# Nanobody design against FAD assembly factor SdhE

The target was the bacterial FAD assembly factor SdhE.

Target sequence: MNIVLTKNEALVLFEFLSRFNESDKKELFEDQAEEKVLWDIEALLERQLSEPFRRNYSKIIKQAREQVRDEIE

Starting nanobody, numbered sequentially along its chain: QVQLQESGGGLVQAGGSLRLSCAASGRSISGKPVGWYRQAPGKERELVATIGSRGYIDYADSVRGRFTIARDNAKNTVYLQMNSLNPEDTAVYYCNALLYNPDLGLNDNYWGQGTQVTVSS

Co-folded model of the target and the binder:
């Protein structure tokens, strides 16, 4: 099965999953399979993105967030 | 605090081998994206090899088949084995890890200081 994300959506999702999967979140899961799937998605996104290995990563993520979010305020 | 320390550089003849180490202290780089970069005099820093959070590995075309990246989680260290070295591999080699930066509230690049590799003909 294939899911299509824009580059900016993939960047935002990767950054979130990277932080979420590192946090202590056991109470949020009903089953370890849920946690496993989130780790697998993070890894798949990582393979498709060059930005995690670029010197301006944090700036790239901030710009991606601006492009993805709904109008704020 | 996190510190990345590269080691294993030096002078080697063409055709020779070196093994670089990137040891992390203060924080774990286990399961974190790590890359090796190099910068030759007068050139921009270029990506050489990457190892992802789940072990996916990629190489620049110029080093594929000659260099091998590996991770040792028990030692909190990432290695770059460099074989069949040629003078064009002469550069300062840096490691970089993608780690959470609490001041920014998101991940950021953390760099080592670099180790010099010089390949003589």
């Amino acid at each position: 099965m294939n899911i299509v994300l824009t580059k900016n959506e993939a960047l935002v999702l990767f950054e979130f999953l990277s932080r979420f999967n590192e946090s202590d979140k056991k109470e949020l899961f009903e089953d370890q399979a849920e946690e496993k799937v989130l780790w697998d998605i993070e890894a798949l996104l990582e393979r498709q993105l060059s930005e995690p290995f670029r010197r301006n990563y944090s700036k790239i993520i901030k710009q991606a967030r601006e492009q993805v979010r709904d109008e704020i305020e | 605090q996190v510190q990345l320390q590269e080691s294993g550089g030096g002078l080697v003849q063409a055709g020779g081998s070196l093994r670089l180490s990137c040891a992390a202290s203060g924080r774990s780089i286990s399961g974190k994206p790590v890359g090796w970069y190099r910068q030759a005099p007068g050139k921009e820093r270029e990506l050489v090899a990457t190892i992802g959070s789940r072990g996916y590995i990629d190489y620049a075309d110029s080093v594929r088949g000659r260099f091998t990246i590996a991770r040792d989680n028990a030692k909190n260290t990432v290695y770059l084995q460099m074989n069949s070295l040629n003078p064009e591999d002469t550069a300062v080699y840096y490691c970089n890890a993608l780690l959470y930066n609490p001041d920014l509230g998101l991940n950021d690049n953390y760099w080592g200081q670099g180790t010099q590799v010089t390949v003589s003909s």

Every structure and binding outcome described here was computed rather than measured.

## 1. Binder positions 98 and 109

The CDR3 swaps p.Leu98Tyr and p.Asn109Tyr were strongly disfavored by the calculation relative to the starting design, which remained the parent. Binder Leu98 had nestled against target Phe14, Pro52 and Tyr57, while binder Asn109 had hydrogen-bonded to the backbone of target Arg54 and touched Arg55. The variant could not be docked reliably. Two added rings may have crowded this surface, but neither swap could be blamed individually.

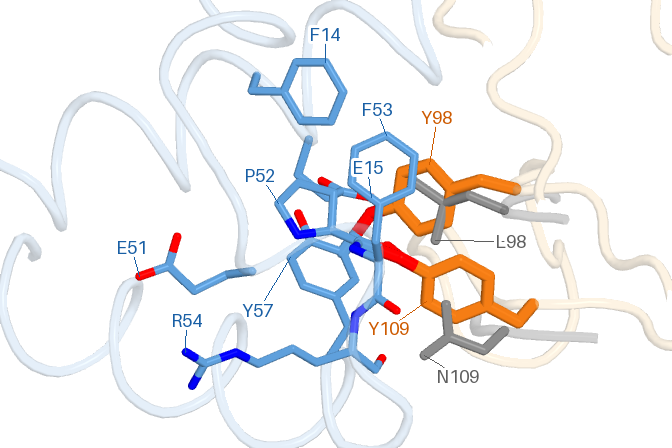
Swaps p.Leu98Tyr and p.Asn109Tyr near target Phe14, Pro52, Arg54 and Tyr57, with old side chains in gray, new ones in orange and target residues in blue. Throughout, dashed lines are the polar contacts of just the one model drawn; a bond that most other predictions lack is treated as absent in the text.

## 2. Binder positions 98 and 109

With p.Leu98Trp and p.Asn109Gly, the design ranked lower than the parent and was dropped. Again no trustworthy binding arrangement emerged. Tryptophan may have been too large for the leucine's place beside target Phe14, Pro52 and Tyr57, and glycine had no side chain to offer the target loop around Arg54. Either could have mattered.

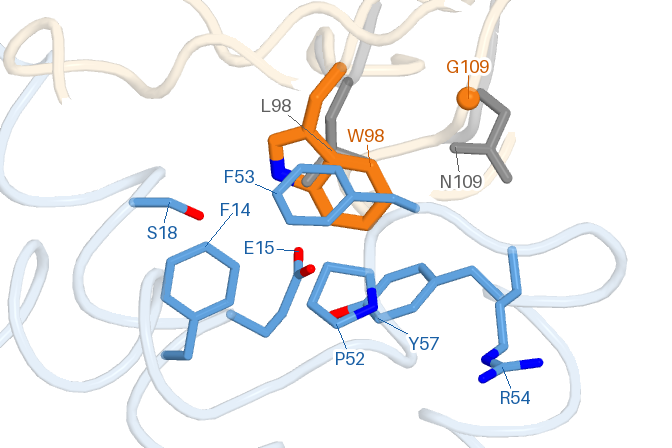
Swaps p.Leu98Trp and p.Asn109Gly near target Phe14, Pro52, Arg54 and Tyr57.

## 3. Binder position 100

The CDR3 swap p.Tyr100Leu left predicted affinity about the same, and the parent was kept. Leucine rested against target Arg19 as tyrosine had, and binder Asp108 gained a hydrogen bond to target Ser58. An arginine offers a hydrocarbon stalk as well as a charge, so a nonpolar side chain may have sufficed here without an aromatic ring.

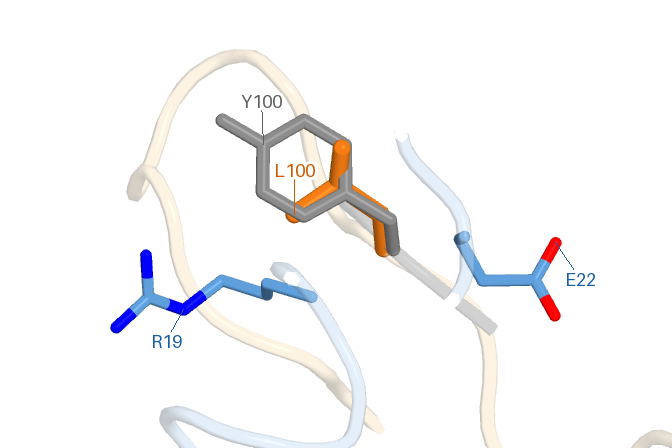
Swap p.Tyr100Leu beside target Arg19 and Glu22.

## 4. Binder position 106

Predicted affinity decreased with p.Leu106Gln in CDR3, so this swap was discarded. Binder Leu106 had lain against target Glu15, Lys62 and Arg65. Glutamine instead touched target Ser58 and Ile61 and hydrogen-bonded to Arg65 and the Ser58 backbone. A polar group must give up water to make such bonds, and they apparently did not repay the loss of leucine's nonpolar contact.

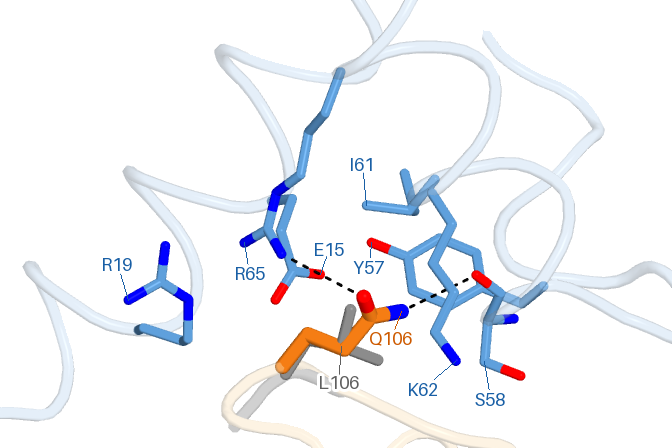
Swap p.Leu106Gln among target Glu15, Ser58, Ile61, Lys62 and Arg65.

## 5. Binder positions 32 and 54

The pair p.Lys32Arg in CDR1 and p.Arg54Tyr in CDR2 ranked higher and became the new parent. Binder Arg32 preserved the lysine's salt bridge with target Glu22 and added a hydrogen bond to Ser18. Binder Tyr54 kept the old contacts with target Trp39 and Ala43, and also leaned on Glu42 and hydrogen-bonded to it. Elsewhere, binder Leu106 gained contact with target Ile61.

Arginine's broad guanidinium group can reach several partners, and tyrosine combines a flat packing surface with a hydroxyl. Each plausibly suited its site, but the credit belonged to the pair.

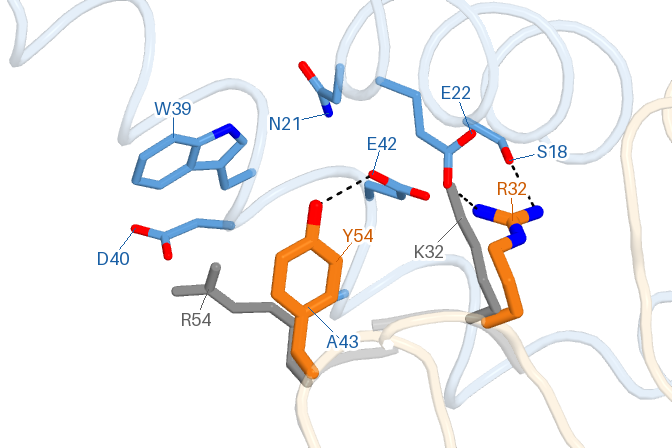
Swaps p.Lys32Arg and p.Arg54Tyr with target Ser18, Glu22, Trp39, Glu42 and Ala43.

## 6. Binder position 34

The calculation was indifferent to p.Val34Ala in CDR1, and the parent stayed. Both side chains only grazed target Phe53, which may explain why the trimming mattered so little. Binder Asn109 lost a hydrogen bond to the backbone of target Asn56 without an evident penalty.

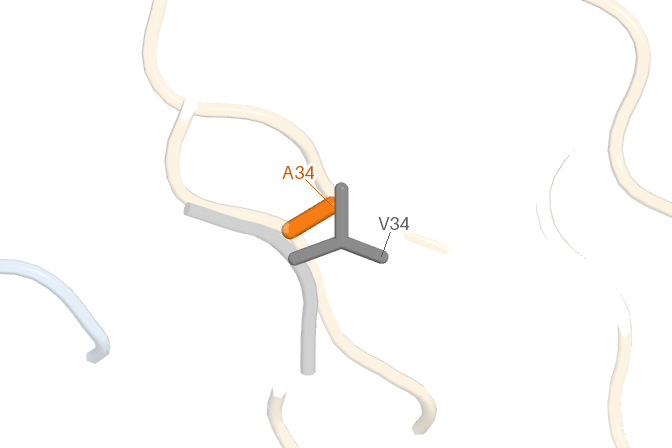
Swap p.Val34Ala, with no target residue close enough to be drawn.

## 7. Binder positions 56 and 107

Combining p.Tyr56Trp in CDR2 with p.Asn107Tyr in CDR3 caused a large decrease in predicted affinity, and neither was kept. Binder Trp56 still lay against target Arg47 and added a hydrogen bond to Glu46. Binder Asn107 had used its side chain to hydrogen-bond to target Glu15 and Ser18. Tyrosine retained the main-chain bond to Glu15 but replaced the side-chain bonds with ones to target Glu22 and the Ser18 backbone, spreading over more of that helix.

Binder Arg32 also lost its bond to target Ser18, and binder Asn109 exchanged a backbone partner, target Asn56, for Pro52. The bulky ring may have disrupted a closely fitted polar network, although the tryptophan could also have contributed.

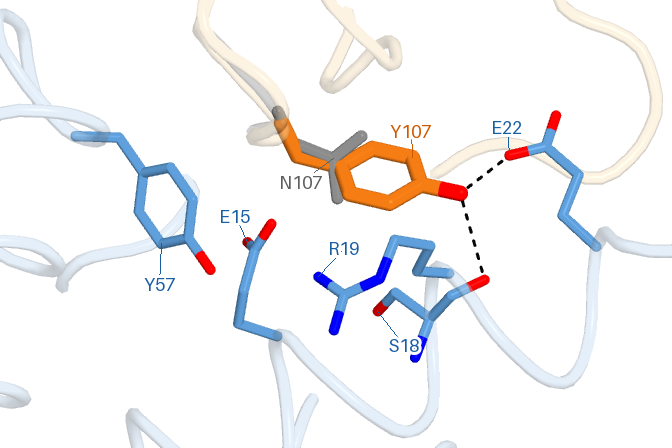
Swap p.Asn107Tyr against target Glu15, Ser18, Arg19, Glu22 and Tyr57.

## 8. Binder position 106

The swap p.Leu106Tyr was disfavored by the calculation and set aside. Tyrosine met the same target residues as leucine: Glu15, Ser58, Ile61, Lys62 and Arg65. The backbone of binder Gly105 even gained a hydrogen bond to target Arg65, and binder Asp108 settled against target Ser58. These contacts did not explain the decline, though a rigid ring with a polar tip may have fitted less comfortably.

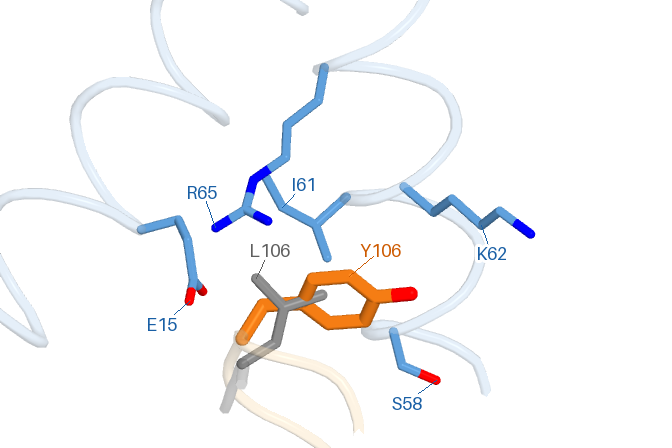
Swap p.Leu106Tyr among target Glu15, Ser58, Ile61, Lys62 and Arg65.

## 9. Binder position 106

With p.Leu106Met, the design ranked about level with the parent, which was retained. Methionine held on to target Ser58, Ile61 and Lys62 but let go of Glu15 and Arg65. Taken with the glutamine and tyrosine results, this suggested that a nonpolar, nonaromatic side chain mattered more than how many residues it reached.

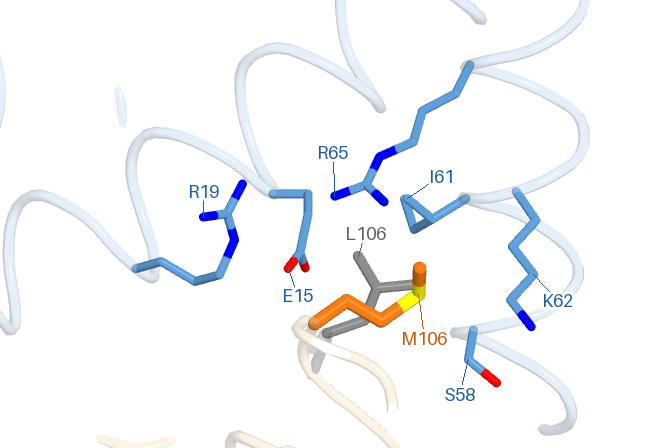
Swap p.Leu106Met near target Glu15, Ser58, Ile61, Lys62 and Arg65.

## 10. Binder positions 33 and 34

Together, the CDR1 swaps p.Pro33Tyr and p.Val34Met lowered predicted affinity and were not carried forward. Binder Tyr33 kept the proline's contact with target Phe53 and reached Glu46, whereas binder Met34 made no lasting target contact. Binder Arg32 lost its hydrogen bond to target Ser18, and framework Tyr37 lost its bond to the target Phe53 backbone. Like-charged binder Arg45 and target Arg55 moved apart, evidently without compensating. Removing a rigid proline while enlarging its neighbor may have shifted the loop.

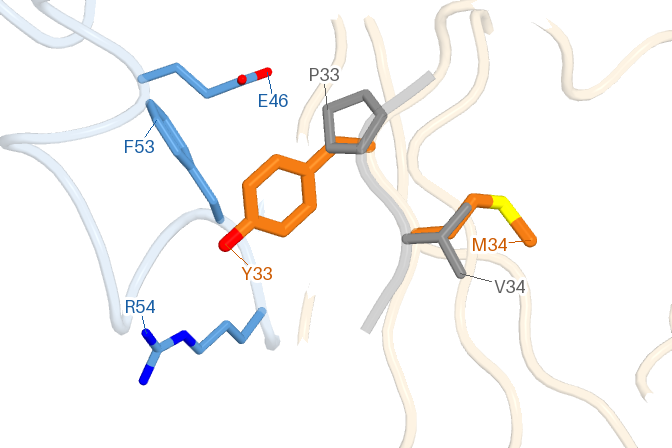
Swaps p.Pro33Tyr and p.Val34Met near target Glu46, Phe53 and Arg54.

## 11. Binder positions 100 and 108

A variant carrying p.Tyr100Asp and p.Asp108Ala in CDR3 ranked lower, leaving the parent in place. Despite its opposite charge, binder Asp100 only brushed target Arg19, where tyrosine had made firm contact. Binder position 108 touched the target lightly before and after. Binder Gly105 gained a backbone hydrogen bond to target Arg65, while binder Asn109 lost its bond to the target Asn56 backbone. Since leucine had been tolerated at position 100, lost packing was a plausible cause, though the alanine was not tested alone.

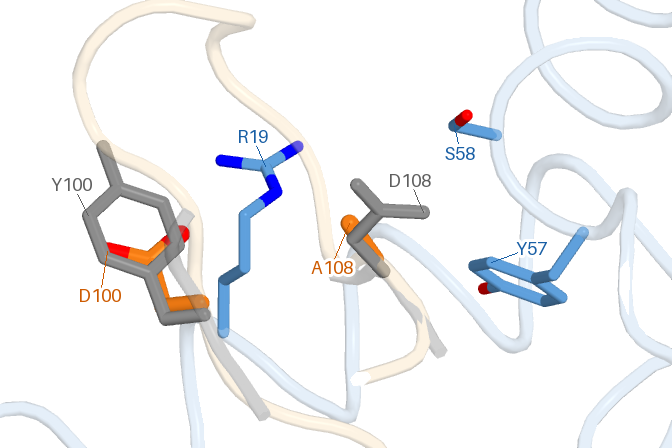
Swaps p.Tyr100Asp and p.Asp108Ala with target Arg19, Tyr57 and Ser58.

## 12. Binder positions 105 and 107

The CDR3 swaps p.Gly105Ser and p.Asn107Trp were heavily disfavored by the calculation and rejected. Binder Gly105 had skimmed target Glu15 and Arg19, and binder Asn107 had hydrogen-bonded to target Glu15 and Ser18. No dependable pose was found for the variant. As in trial 7, a large ring at position 107 accompanied a steep fall, but replacing the flexible glycine might also have strained the loop.

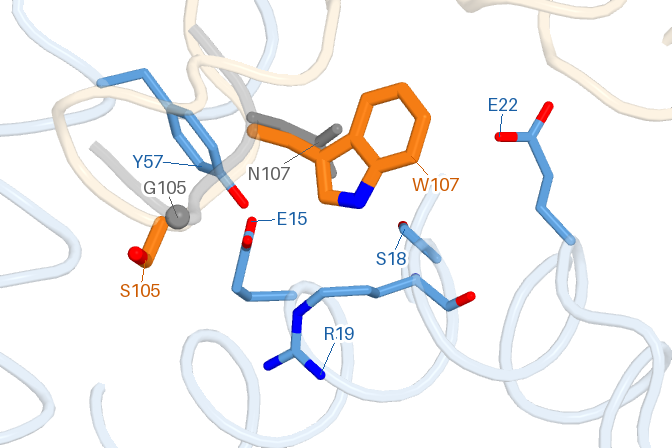
Swaps p.Gly105Ser and p.Asn107Trp near target Glu15, Ser18, Arg19 and Tyr57.

## 13. Binder position 109

Predicted affinity increased with p.Asn109Asp, and this design became the parent. The asparagine had hydrogen-bonded to the backbone of target Arg54, Asn56 and Tyr57. Aspartate kept the bonds to Asn56 and Tyr57 and fitted against Arg55 and Tyr57. Binder Asn96 also gained a hydrogen bond to the target Phe53 backbone.

This single swap added a negative charge with little change in size. A carboxylate readily accepts hydrogen bonds from backbone NH groups, and it probably suited this arginine-bearing target loop, although no salt bridge appeared.

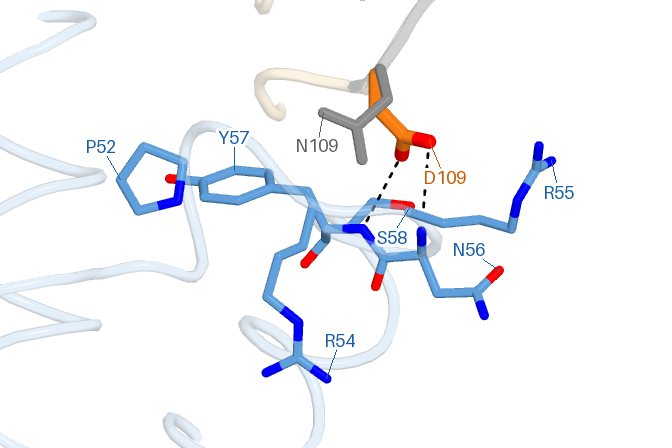
Swap p.Asn109Asp beside target Arg54, Arg55, Asn56 and Tyr57.

## 14. Binder position 53

The CDR2 swap p.Ser53Ile ranked far lower than the parent and was abandoned. Binder Ser53 had hydrogen-bonded to target Glu46 through both backbone and side chain. Isoleucine kept only the backbone bond and pressed against target Glu42, Ala43 and Glu46, while binder Tyr54 lost both its packing and its hydrogen bond with Glu42. The branched side chain seemed to deprive a carboxylate of its partner and displace the neighboring tyrosine.

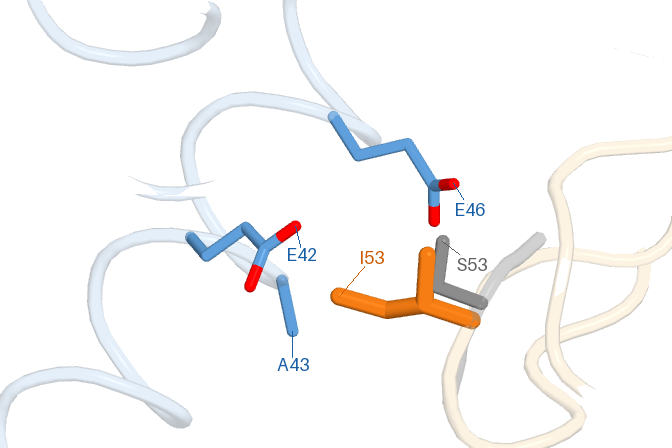
Swap p.Ser53Ile against target Glu42, Ala43 and Glu46.

## 15. Binder positions 31 and 106

Pairing p.Gly31Ser in CDR1 with p.Leu106Met made no clear difference to predicted affinity, so the parent stood. Binder Gly31 had no stable target contact, and serine came only into glancing contact with target Glu22. Methionine again lay against target Ser58, Ile61 and Lys62, giving up Glu15 and Arg65. The result was consistent with a peripheral swap joined to a conservative one.

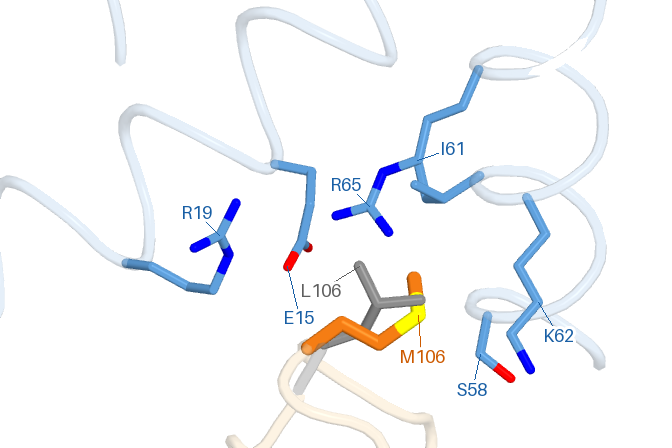
Swap p.Leu106Met near target Ser58, Ile61, Lys62 and Arg65.

## 16. Binder positions 34 and 106

Predicted affinity fell sharply with p.Val34Asn and p.Leu106Arg, and both were discarded. Binder Asn34, like valine, hardly met target Phe53. Binder Arg106 hydrogen-bonded to target Ser58 and touched Ile61 and Arg65, but brought its positive charge close to that of Arg65. Binder Asp108 lost its bond to target Ser58, while binder Arg32 gained packing against target Glu22. Charge repulsion was a likely contributor, though a polar residue at position 34 could also have unsettled the nanobody itself.

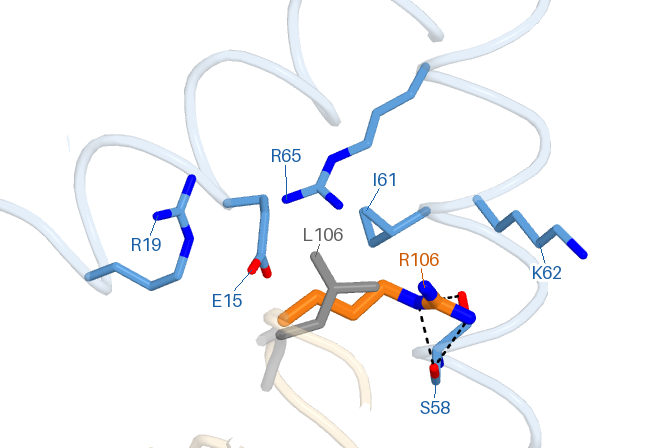
Swap p.Leu106Arg among target Ser58, Ile61, Lys62 and Arg65.

## 17. Binder positions 32 and 51

The calculation disfavored p.Arg32Gly in CDR1 combined with p.Ile51Phe in CDR2, and the parent was unchanged. Glycine forfeited both the salt bridge to target Glu22 and the hydrogen bond to Ser18. Binder Phe51 remained as marginal to target Phe53 as isoleucine had been. The missing arginine contacts offered the simplest explanation, although the swaps were not separated.

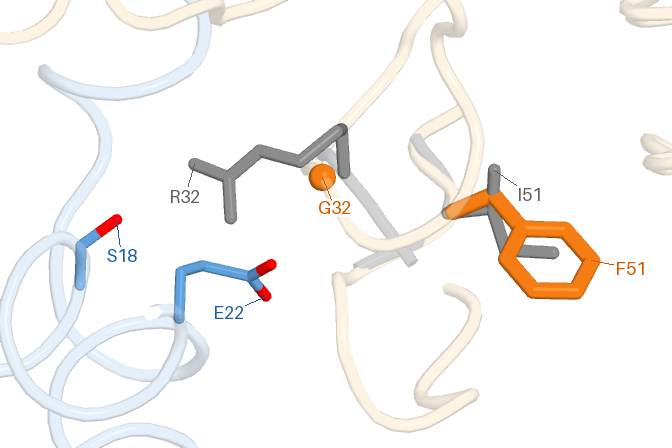
Swaps p.Arg32Gly and p.Ile51Phe, with target Ser18 and Glu22.

## 18. Binder positions 98 and 109

The design with p.Leu98Tyr and p.Asp109Glu ranked much lower and was not kept. Its placement on the target was too uncertain for contacts to be assigned. Tyrosine may have overfilled the leucine's site by target Phe14, Pro52 and Tyr57, while glutamate may have been too long to reproduce aspartate's bonds to the target Asn56 and Tyr57 backbone. Every aromatic at binder position 98 had fared poorly, but always alongside a swap at position 109.

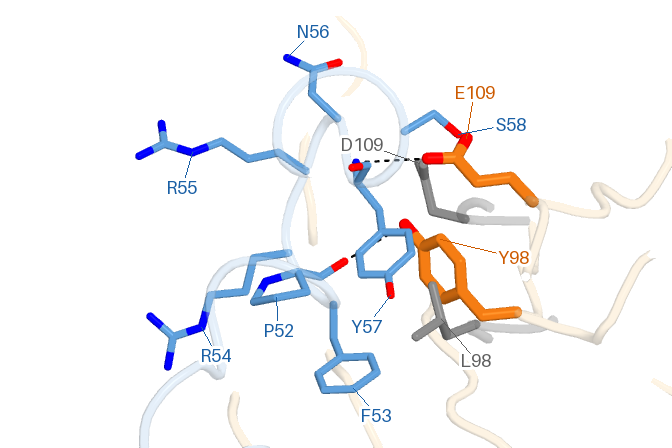
Swaps p.Leu98Tyr and p.Asp109Glu near target Pro52, Arg55, Asn56 and Tyr57.

## 19. Binder positions 96 and 106

The CDR3 swaps p.Asn96Thr and p.Leu106Met were favored by the calculation, and both were adopted. Binder Thr96 gave up the asparagine's hydrogen bond to the target Phe53 backbone and touched that residue only lightly. Methionine once more sat against target Ser58, Ile61 and Lys62. Its neutral showing in trials 9 and 15 pointed toward threonine or the combination, but threonine was never tested alone, and the contacts did not account for the gain.

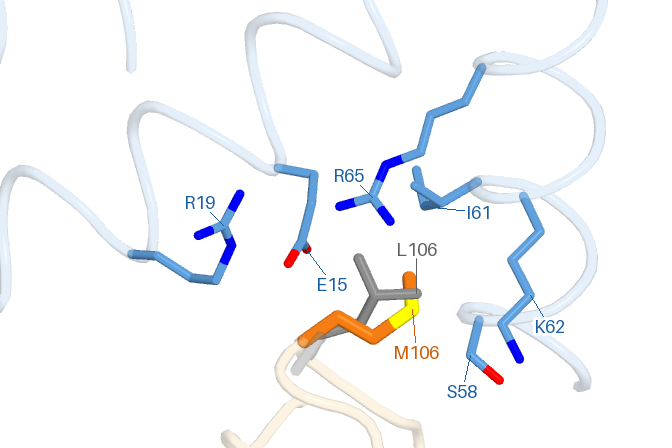
Swap p.Leu106Met beside target Ser58, Ile61, Lys62 and Arg65.

## The resulting design and what SdhE wants

The best design came from trial 19 and carried p.Lys32Arg, p.Arg54Tyr, p.Asn96Thr, p.Leu106Met and p.Asn109Asp. It ranked far higher than the starting nanobody, and its interface was predicted with confidence.

Final sequence: QVQLQESGGGLVQAGGSLRLSCAASGRSISGRPVGWYRQAPGKERELVATIGSYGYIDYADSVRGRFTIARDNAKNTVYLQMNSLNPEDTAVYYCTALLYNPDLGMNDDYWGQGTQVTVSS

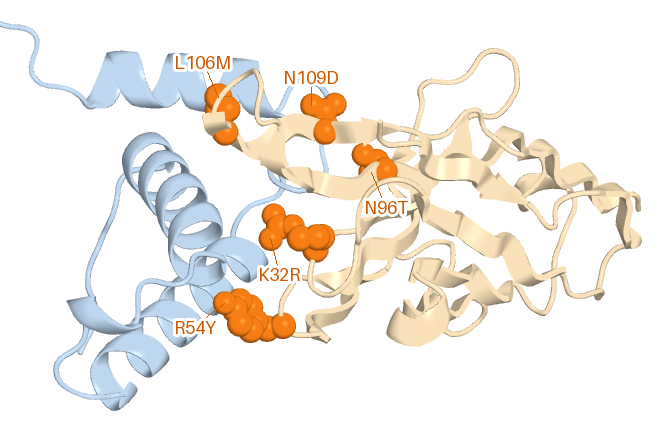
The whole final complex, with the target in pale blue, the binder in pale orange and the side chains that differ from the start as orange spheres.

The predictions favored compact polar side chains at the hydrogen-bonding sites: binder Ser53 for target Glu46, binder Asn107 for target Glu15 and Ser18, and binder Asp109 for the backbone of target Asn56 and Tyr57. Binder Arg32, reaching target Ser18 and Glu22, was favored jointly with Tyr54, which covered target Trp39, Glu42 and Ala43.

For packing, they favored keeping binder Leu98 against target Phe14, Pro52 and Tyr57. Tyrosine or leucine served at binder position 100 beside target Arg19, and leucine or methionine at position 106 along the target helix bearing Ser58, Ile61 and Lys62, with methionine favored when paired with Thr96. Binder Pro33, Tyr37 and Thr50 held target Phe53, while binder Tyr56 and Trp111 met target Arg47 and Arg55, respectively.

The predictions argued against isoleucine at binder position 53 and glutamine or tyrosine at 106. Less directly, because the swaps came in pairs, they also argued against large rings at 33, 98 and 107, arginine at 106, aspartate at 100 and glycine at 32. Overall, they favored side chains matched to each site in size and polarity over ones that merely touched more of SdhE.